The target was the DNA repair protein RadC from Oscillospiraceae.

Target sequence: MQHDGHRKRMKERFKNDGGFDYFAPHEILEVLLYATNARGDTNPIAHDLIKEFGNVANVFEASPEELKKIDGIGESSAFLLSIVPHLSRAYQQAKWDRNIVLGNTELAGQYAINLFIGKQCEEFRIICLDSNRRVFYQGKVLSGTINEVPAYPRLIVEEVLKRKAQYVIFTHNHPGGSSRPSEGDVQATEQLIQALDAIGVNVVDHIIVAGNQYYSMADTGVM

Starting minibinder: MSAADFLDSIRSAEVYQNLSPDLQAELIDFQDYSFRKITELFAENPLPGETEEERRIRVLDAARAVMILLYRAYGFTGTDAAINELFARIKRQ

Computed backbone of the complex, before any changes:
Amino acid sequence: MQHDGHRKRMKERFKNDGGFDYFAPHEILEVLLYATNARGDTNPIAHDLIKEFGNVANVFEASPEELKKIDGIGESSAFLLSIVPHLSRAYQQAKWDRNIVLGNTELAGQYAINLFIGKQCEEFRIICLDSNRRVFYQGKVLSGTINEVPAYPRLIVEEVLKRKAQYVIFTHNHPGGSSRPSEGDVQATEQLIQALDAIGVNVVDHIIVAGNQYYSMADTGVM
Amino acid sequence: MSAADFLDSIRSAEVYQNLSPDLQAELIDFQDYSFRKITELFAENPLPGETEEERRIRVLDAARAVMILLYRAYGFTGTDAAINELFARIKRQ
Repeated sequence: MQHDGHRKRMKERFKNDGGFDYFAPHEILEVLLYATNARGDTNPIAHDLIKEFGNVANVFEASPEELKKIDGIGESSAFLLSIVPHLSRAYQQAKWDRNIVLGNTELAGQYAINLFIGKQCEEFRIICLDSNRRVFYQGKVLSGTINEVPAYPRLIVEEVLKRKAQYVIFTHNHPGGSSRPSEGDVQATEQLIQALDAIGVNVVDHIIVAGNQYYSMADTGVM
Repeated sequence: MSAADFLDSIRSAEVYQNLSPDLQAELIDFQDYSFRKITELFAENPLPGETEEERRIRVLDAARAVMILLYRAYGFTGTDAAINELFARIKRQ
């Protein structure tokens, strides 16, 4: 099969390069689609995906219905492409079993950005740290804007107490917006800090994520 | 003011009556939950040289702070003073 030689060279190139660092966007998709296209040429399909959606991220974030409009994309290929953001999060979550230490703001900011990859709705999450700043728990506490959910203090304080955390980072995302905190974000954070300090819990930071950017309330002196 | 008197005043407040039944139950249940969990936490993590009375006071101060946060967030106004008085009475017991 003429395509077998090309696929072998592409796979060898991936191995020799140590990943996709030197691959064009369509070449990444071309290789990925080998998994659902045993015999077909995936190069034209990959080019059509980039043409329609603009970049690799937009391809992976498209709905299966939108993806199947591309000639050569069936149910299996659409499913494969659509799960990539979910695989990214699953991979990051598994790495937390590797003793992740958030010893400075840049590390905490990047960690928070990774938590929200592909998330299109506001979520508030808590990161629980031990005395060495090692993450031992993270999870979603609520959906939506913190100061617009009347039960936010119960939900947050309950989770902190349940996890027996002595150090916490708050984080939430602003999908499609600025990473800067709202007035309500600041006020809720100040009230939470006061209450949690009384129970011996240090709120280390509140990190707001927007796309690939973060805002640290601690670093900027807002908290 | 007794704890029962405080709860009666909260339940009669318009803010409380405008809460959904789930939020009403959560507000009342969480007060007891947080007190129990703070007590457990401080017993497991005593301060160096802390007496039992010092720990009891520390528990009450933390529970008071959590209650103030909780009631403010649910939209109550003017409850800080009542909460402070309640806990001051409990400390004297």

All structures and mutation effects were computed with a structure prediction model, not measured.

The first candidate carried I38->E, in the binder's third helix, where isoleucine lay against target I199. Predicted affinity rose, and this became the working design. The glutamate still touched I199, while binder L41 gained contact with target K164 and binder R72 with Q191; binder A62, V66 and Y74 lost contacts. An acid is an unlikely partner for isoleucine, so the gain may have reflected this wider resettling.

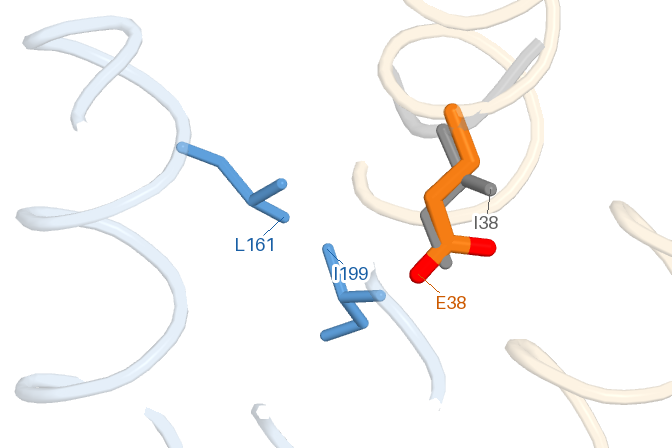
I38->E near target L161 and I199, with the old side chain gray, the new one orange and target residues blue. The close-ups each come from a single predicted structure, whose polar contacts are dashed; some don't hold up in repeat predictions, and the text doesn't count them.

The next candidate combined E44->M in the third helix with D61->S in the fourth. These acids only grazed target K164 and A198, respectively. The modelled interaction became much weaker, with no reliable placement of the binder. Losing negative charge near K164 may have mattered, although such slight contacts hardly explained so large an effect.

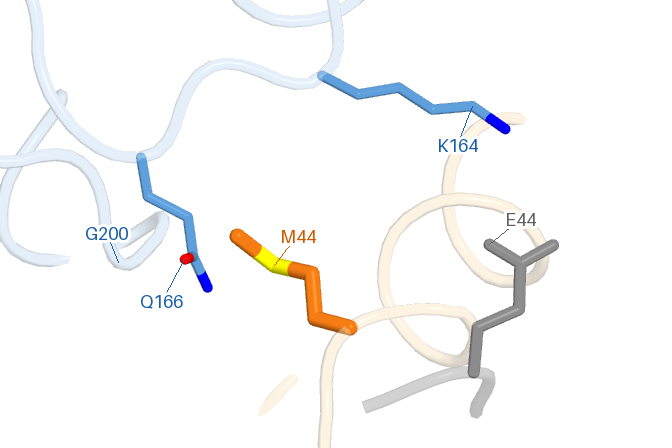
E44->M, overlaid on the working design's pose, near target K164, Q166 and G200.

F30->R and Y33->E replaced two aromatic residues of the third helix. F30 rested on target R154, V157 and E158, and Y33 on E158 and L161. The calculation strongly disfavored the pair and gave no dependable complex. Rings can cover both hydrophobic residues and the aliphatic stems of charged ones. The replacements probably gave up that packing and risked repulsion, arginine from R154 and glutamate from E158.

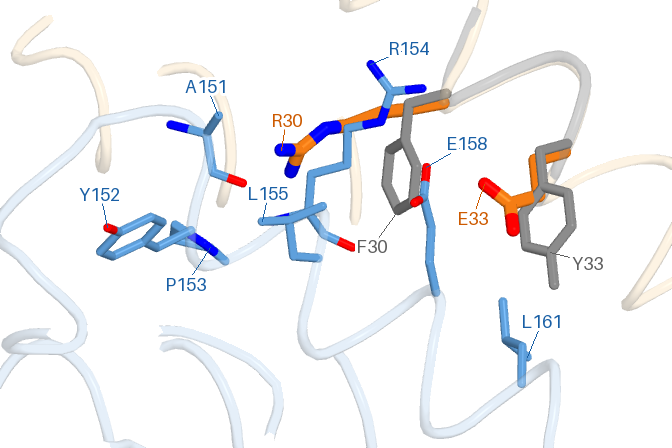
F30->R and Y33->E, overlaid on the working design's pose, with target residues including R154, E158 and L161.

Another candidate brought together E38->D, L41->M and D61->R. Binder E38 contacted target I199, L41 leaned on K164, and D61 brushed A198. Predicted affinity fell sharply, and the binding geometry was uncertain. A shorter acid, a more flexible hydrophobic residue or the charge reversal could each have been responsible.

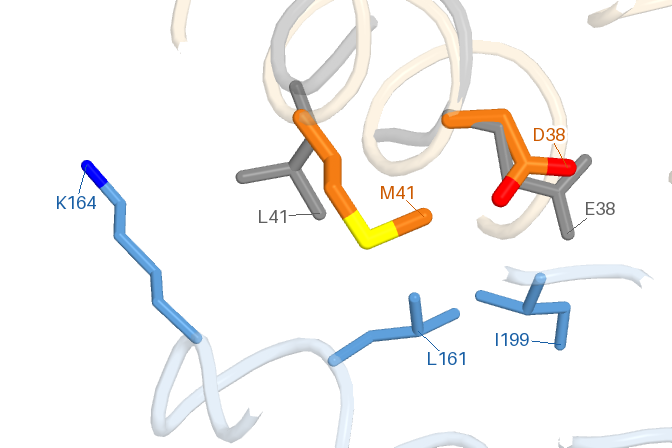
E38->D and L41->M, overlaid on the working design's pose, near target L161, K164 and I199.

E38->I restored the original residue against target I199, together with A82->S in the fifth helix, which had no steady target contact. The combination was predicted to be very harmful. I38 packed on I199 and S82 stayed off the interface. Binder D29 gained a salt bridge to target R154 and V66 regained V157, but the L41 contact with K164 and the R72 contact with Q191 disappeared. Those losses may have outweighed the gains, though the serine could also have affected the fold.

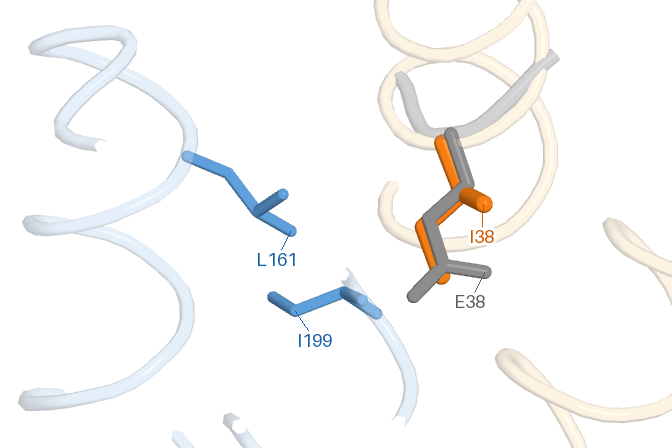
E38->I beside target L161 and I199.

Y33->N and L41->K altered the tyrosine lying on target E158 and L161 and the leucine against K164. Predicted affinity was far lower, and the model could not settle on a pose. Asparagine probably covered less of the target than the ring had, while lysine would have brought a like charge toward K164.

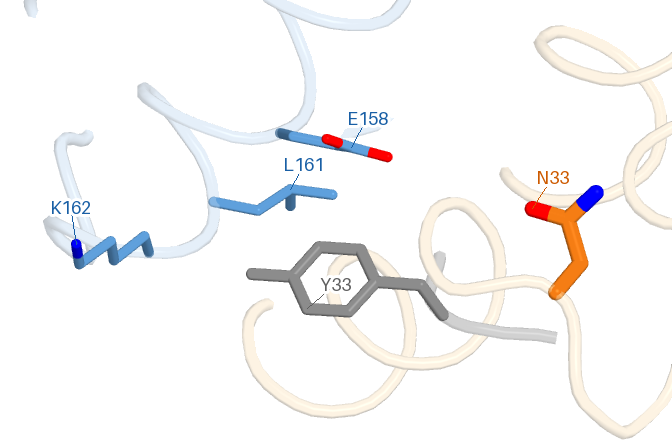
Y33->N, overlaid on the working design's pose, near target E158, L161 and K162.

The same positions, facing target E158, L161 and K164, were then changed by Y33->Q and L41->I. This pair also greatly weakened the modelled interaction and left the pose unresolved. Because position 41 stayed hydrophobic, suspicion fell on the missing tyrosine, although isoleucine's different branching could have contributed.

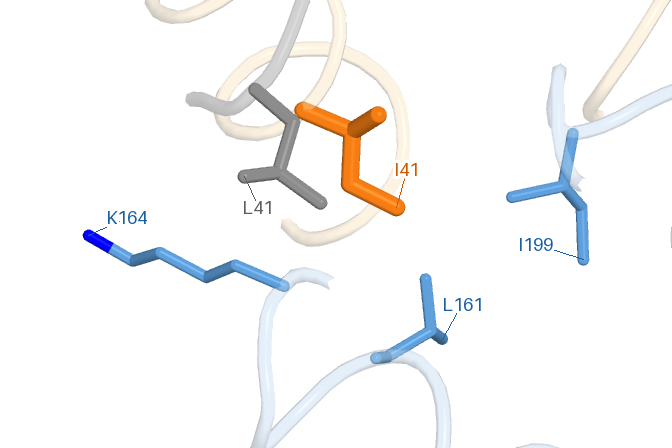
L41->I, overlaid on the working design's pose, near target L161, K164 and I199.

V66->L enlarged a fourth-helix residue that only skimmed target I199. It was strongly disfavored by the calculation, which produced no trustworthy arrangement of the chains. The extra bulk may have fitted poorly in this particular background, but the contacts did not show why.

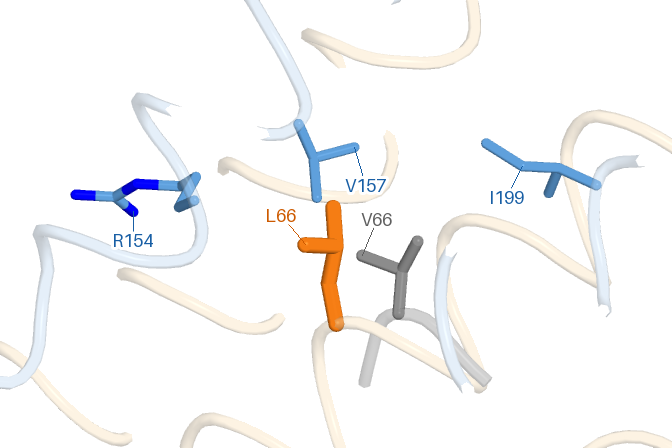
V66->L near target R154, V157 and I199.

The following candidate combined Q31->M, E38->I and I90->L. Of the old residues, only E38 touched the target consistently, at I199. The modelled interaction grew stronger, and all three mutations entered the working design. I38 lightly touched target L161 and I199, while M31 and L90, in the third and fifth helices, made no steady contact. Since E38->I had fared badly alongside A82->S, its companions evidently mattered, perhaps through the binder's own packing.

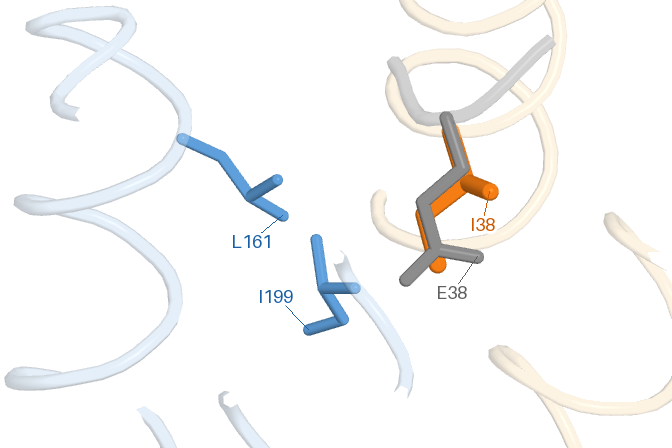
E38->I with target L161 and I199.

D29->E, A62->Q and L69->R came next. Binder D29 grazed target R154, A62 sat against I199, and L69 nestled among P153, Q191, L192 and A195. Predicted affinity dropped steeply, with no credible docking. Glutamine may have crowded I199, and arginine would have placed a charge in a largely hydrophobic site; neither effect was separated from that of the longer acid.

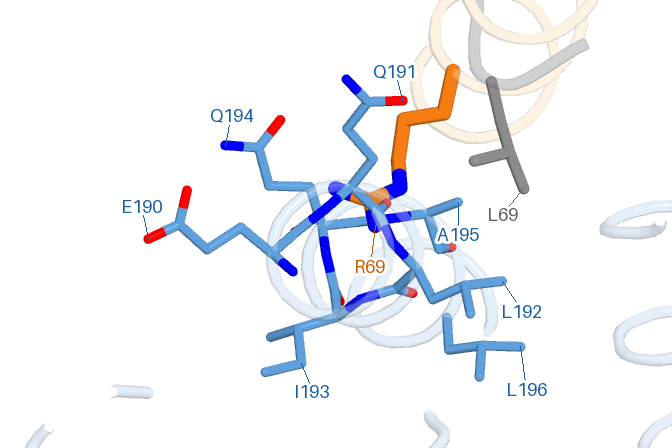
L69->R, overlaid on the working design's pose, with target residues including Q191, L192 and A195.

E14->P, in the second helix and without steady target contact, was paired with V66->L, where valine still barely reached target I199. The calculation favored this candidate, and both mutations were kept. P14 remained off the interface, whereas L66 packed on target V157, A195 and I199. Binder E26 and E40 formed salt bridges with R154 and K164, respectively, and I38 settled onto I199, although A65 lost contact with A195 and R72 its hydrogen bond to Q194. Leucine plausibly filled the hydrophobic patch better, but its earlier result suggested that it depended on the proline or the intervening mutations.

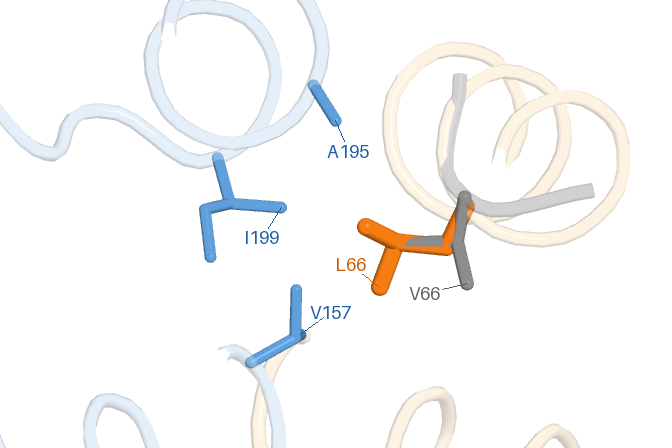
V66->L among target V157, A195 and I199.

E53->D shortened a fourth-helix acid that had no regular partner on the target. Predicted affinity was essentially unchanged, and the mutation was not retained. The aspartate likewise made no steady contact, consistent with a harmless exchange away from the interface.

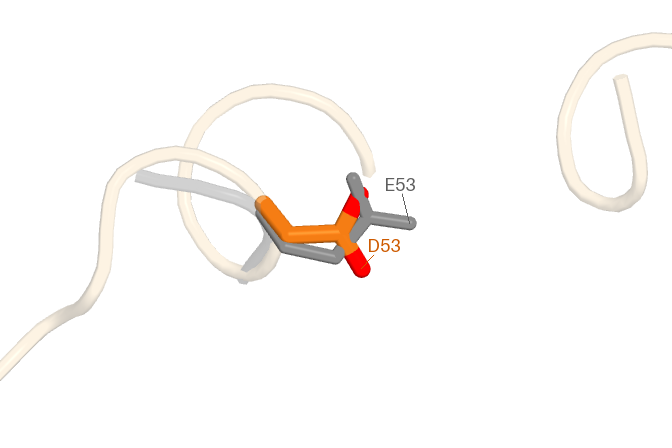
E53->D, with no target residue close enough to be drawn.

L66->K replaced the leucine lying on target V157, A195 and I199. The modelled interaction was far weaker, and no convincing pose emerged. Burying a charged amine among these nonpolar side chains was probably too costly.

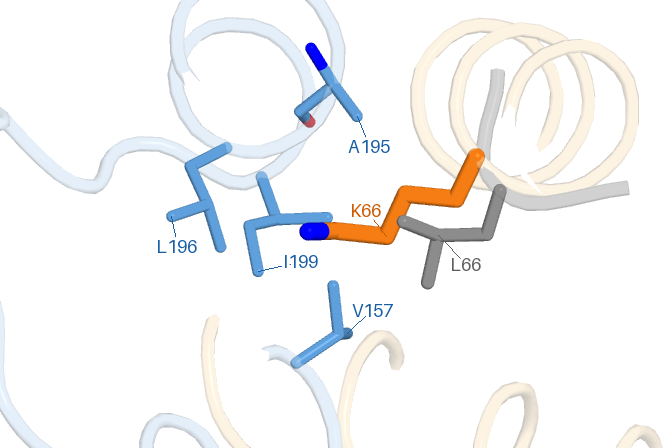
L66->K, overlaid on the working design's pose, near target V157, A195, L196 and I199.

R72->E reversed the charge of a fourth-helix residue in light contact with target Q191 and Q194. Predicted affinity fell. The glutamate only brushed Q191, suggesting that arginine's longer reach or its hydrogen-bond donors better suited this polar edge.

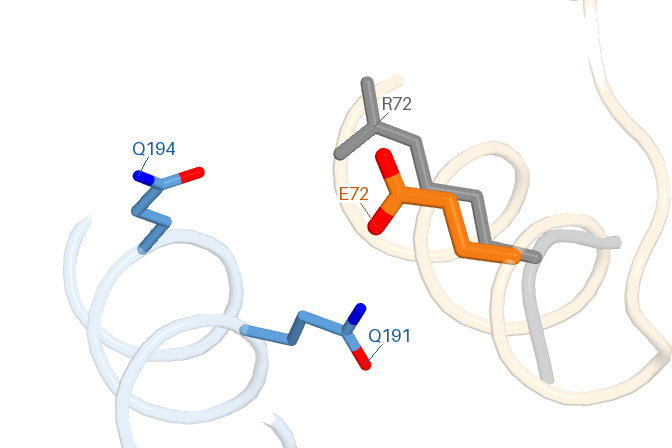
R72->E near target Q191 and Q194.

L69->V shortened the side chain set among target P153, Q191, L192 and A195. The mutation was predicted to be harmful. Valine kept P153 and A195 but no longer packed on Q191 or L192. Binder A62 gained target A198, while L66 lost I199 and Y74 lost P150. The smaller residue probably underfilled the site and shifted neighboring contacts.

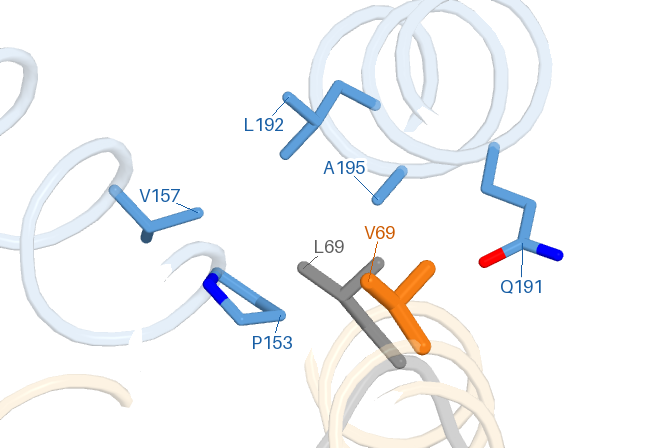
L69->V among target P153, V157, Q191, L192 and A195.

The best design overall carried E14->P, Q31->M, V66->L and I90->L, with position 38 back to isoleucine. Its interface was confidently modelled, and its predicted affinity was far higher than at the start.

Final sequence: MSAADFLDSIRSAPVYQNLSPDLQAELIDFMDYSFRKITELFAENPLPGETEEERRIRVLDAARALMILLYRAYGFTGTDAAINELFARLKRQ

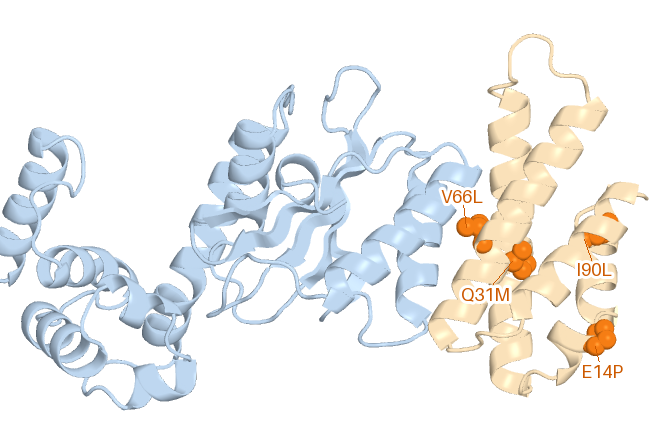
The final complex, with the target pale blue, the binder pale orange and side chains differing from the start as orange spheres.

Taken together, the predictions favored a hydrophobic center supplied by the binder's third and fourth helices. L69 filled the site at target P153, L192 and A195, and L66 spanned V157, A195 and I199, although leucine at 66 was favored only in the later background. Binder I38, F42 and a small A62 surrounded I199, with glutamate also accepted at 38. Aromatic F30 and Y33 covered the target helix bearing R154, V157 and E158, and Y33 hydrogen-bonded to the backbone of K162; these rings were only ever replaced in combinations.

At the rim, the favored design placed acids at binder positions 26 and 40, opposite target R154 and K164, and arginine at 72 near Q191 and Q194. The calculations argued against a charge at 66, a shorter side chain at 69 and an acid at 72 and, less directly, against polar replacements for the rings or L69. They also suggested judging each mutation in its full sequence, since residues away from the interface appeared to alter which packing was favored.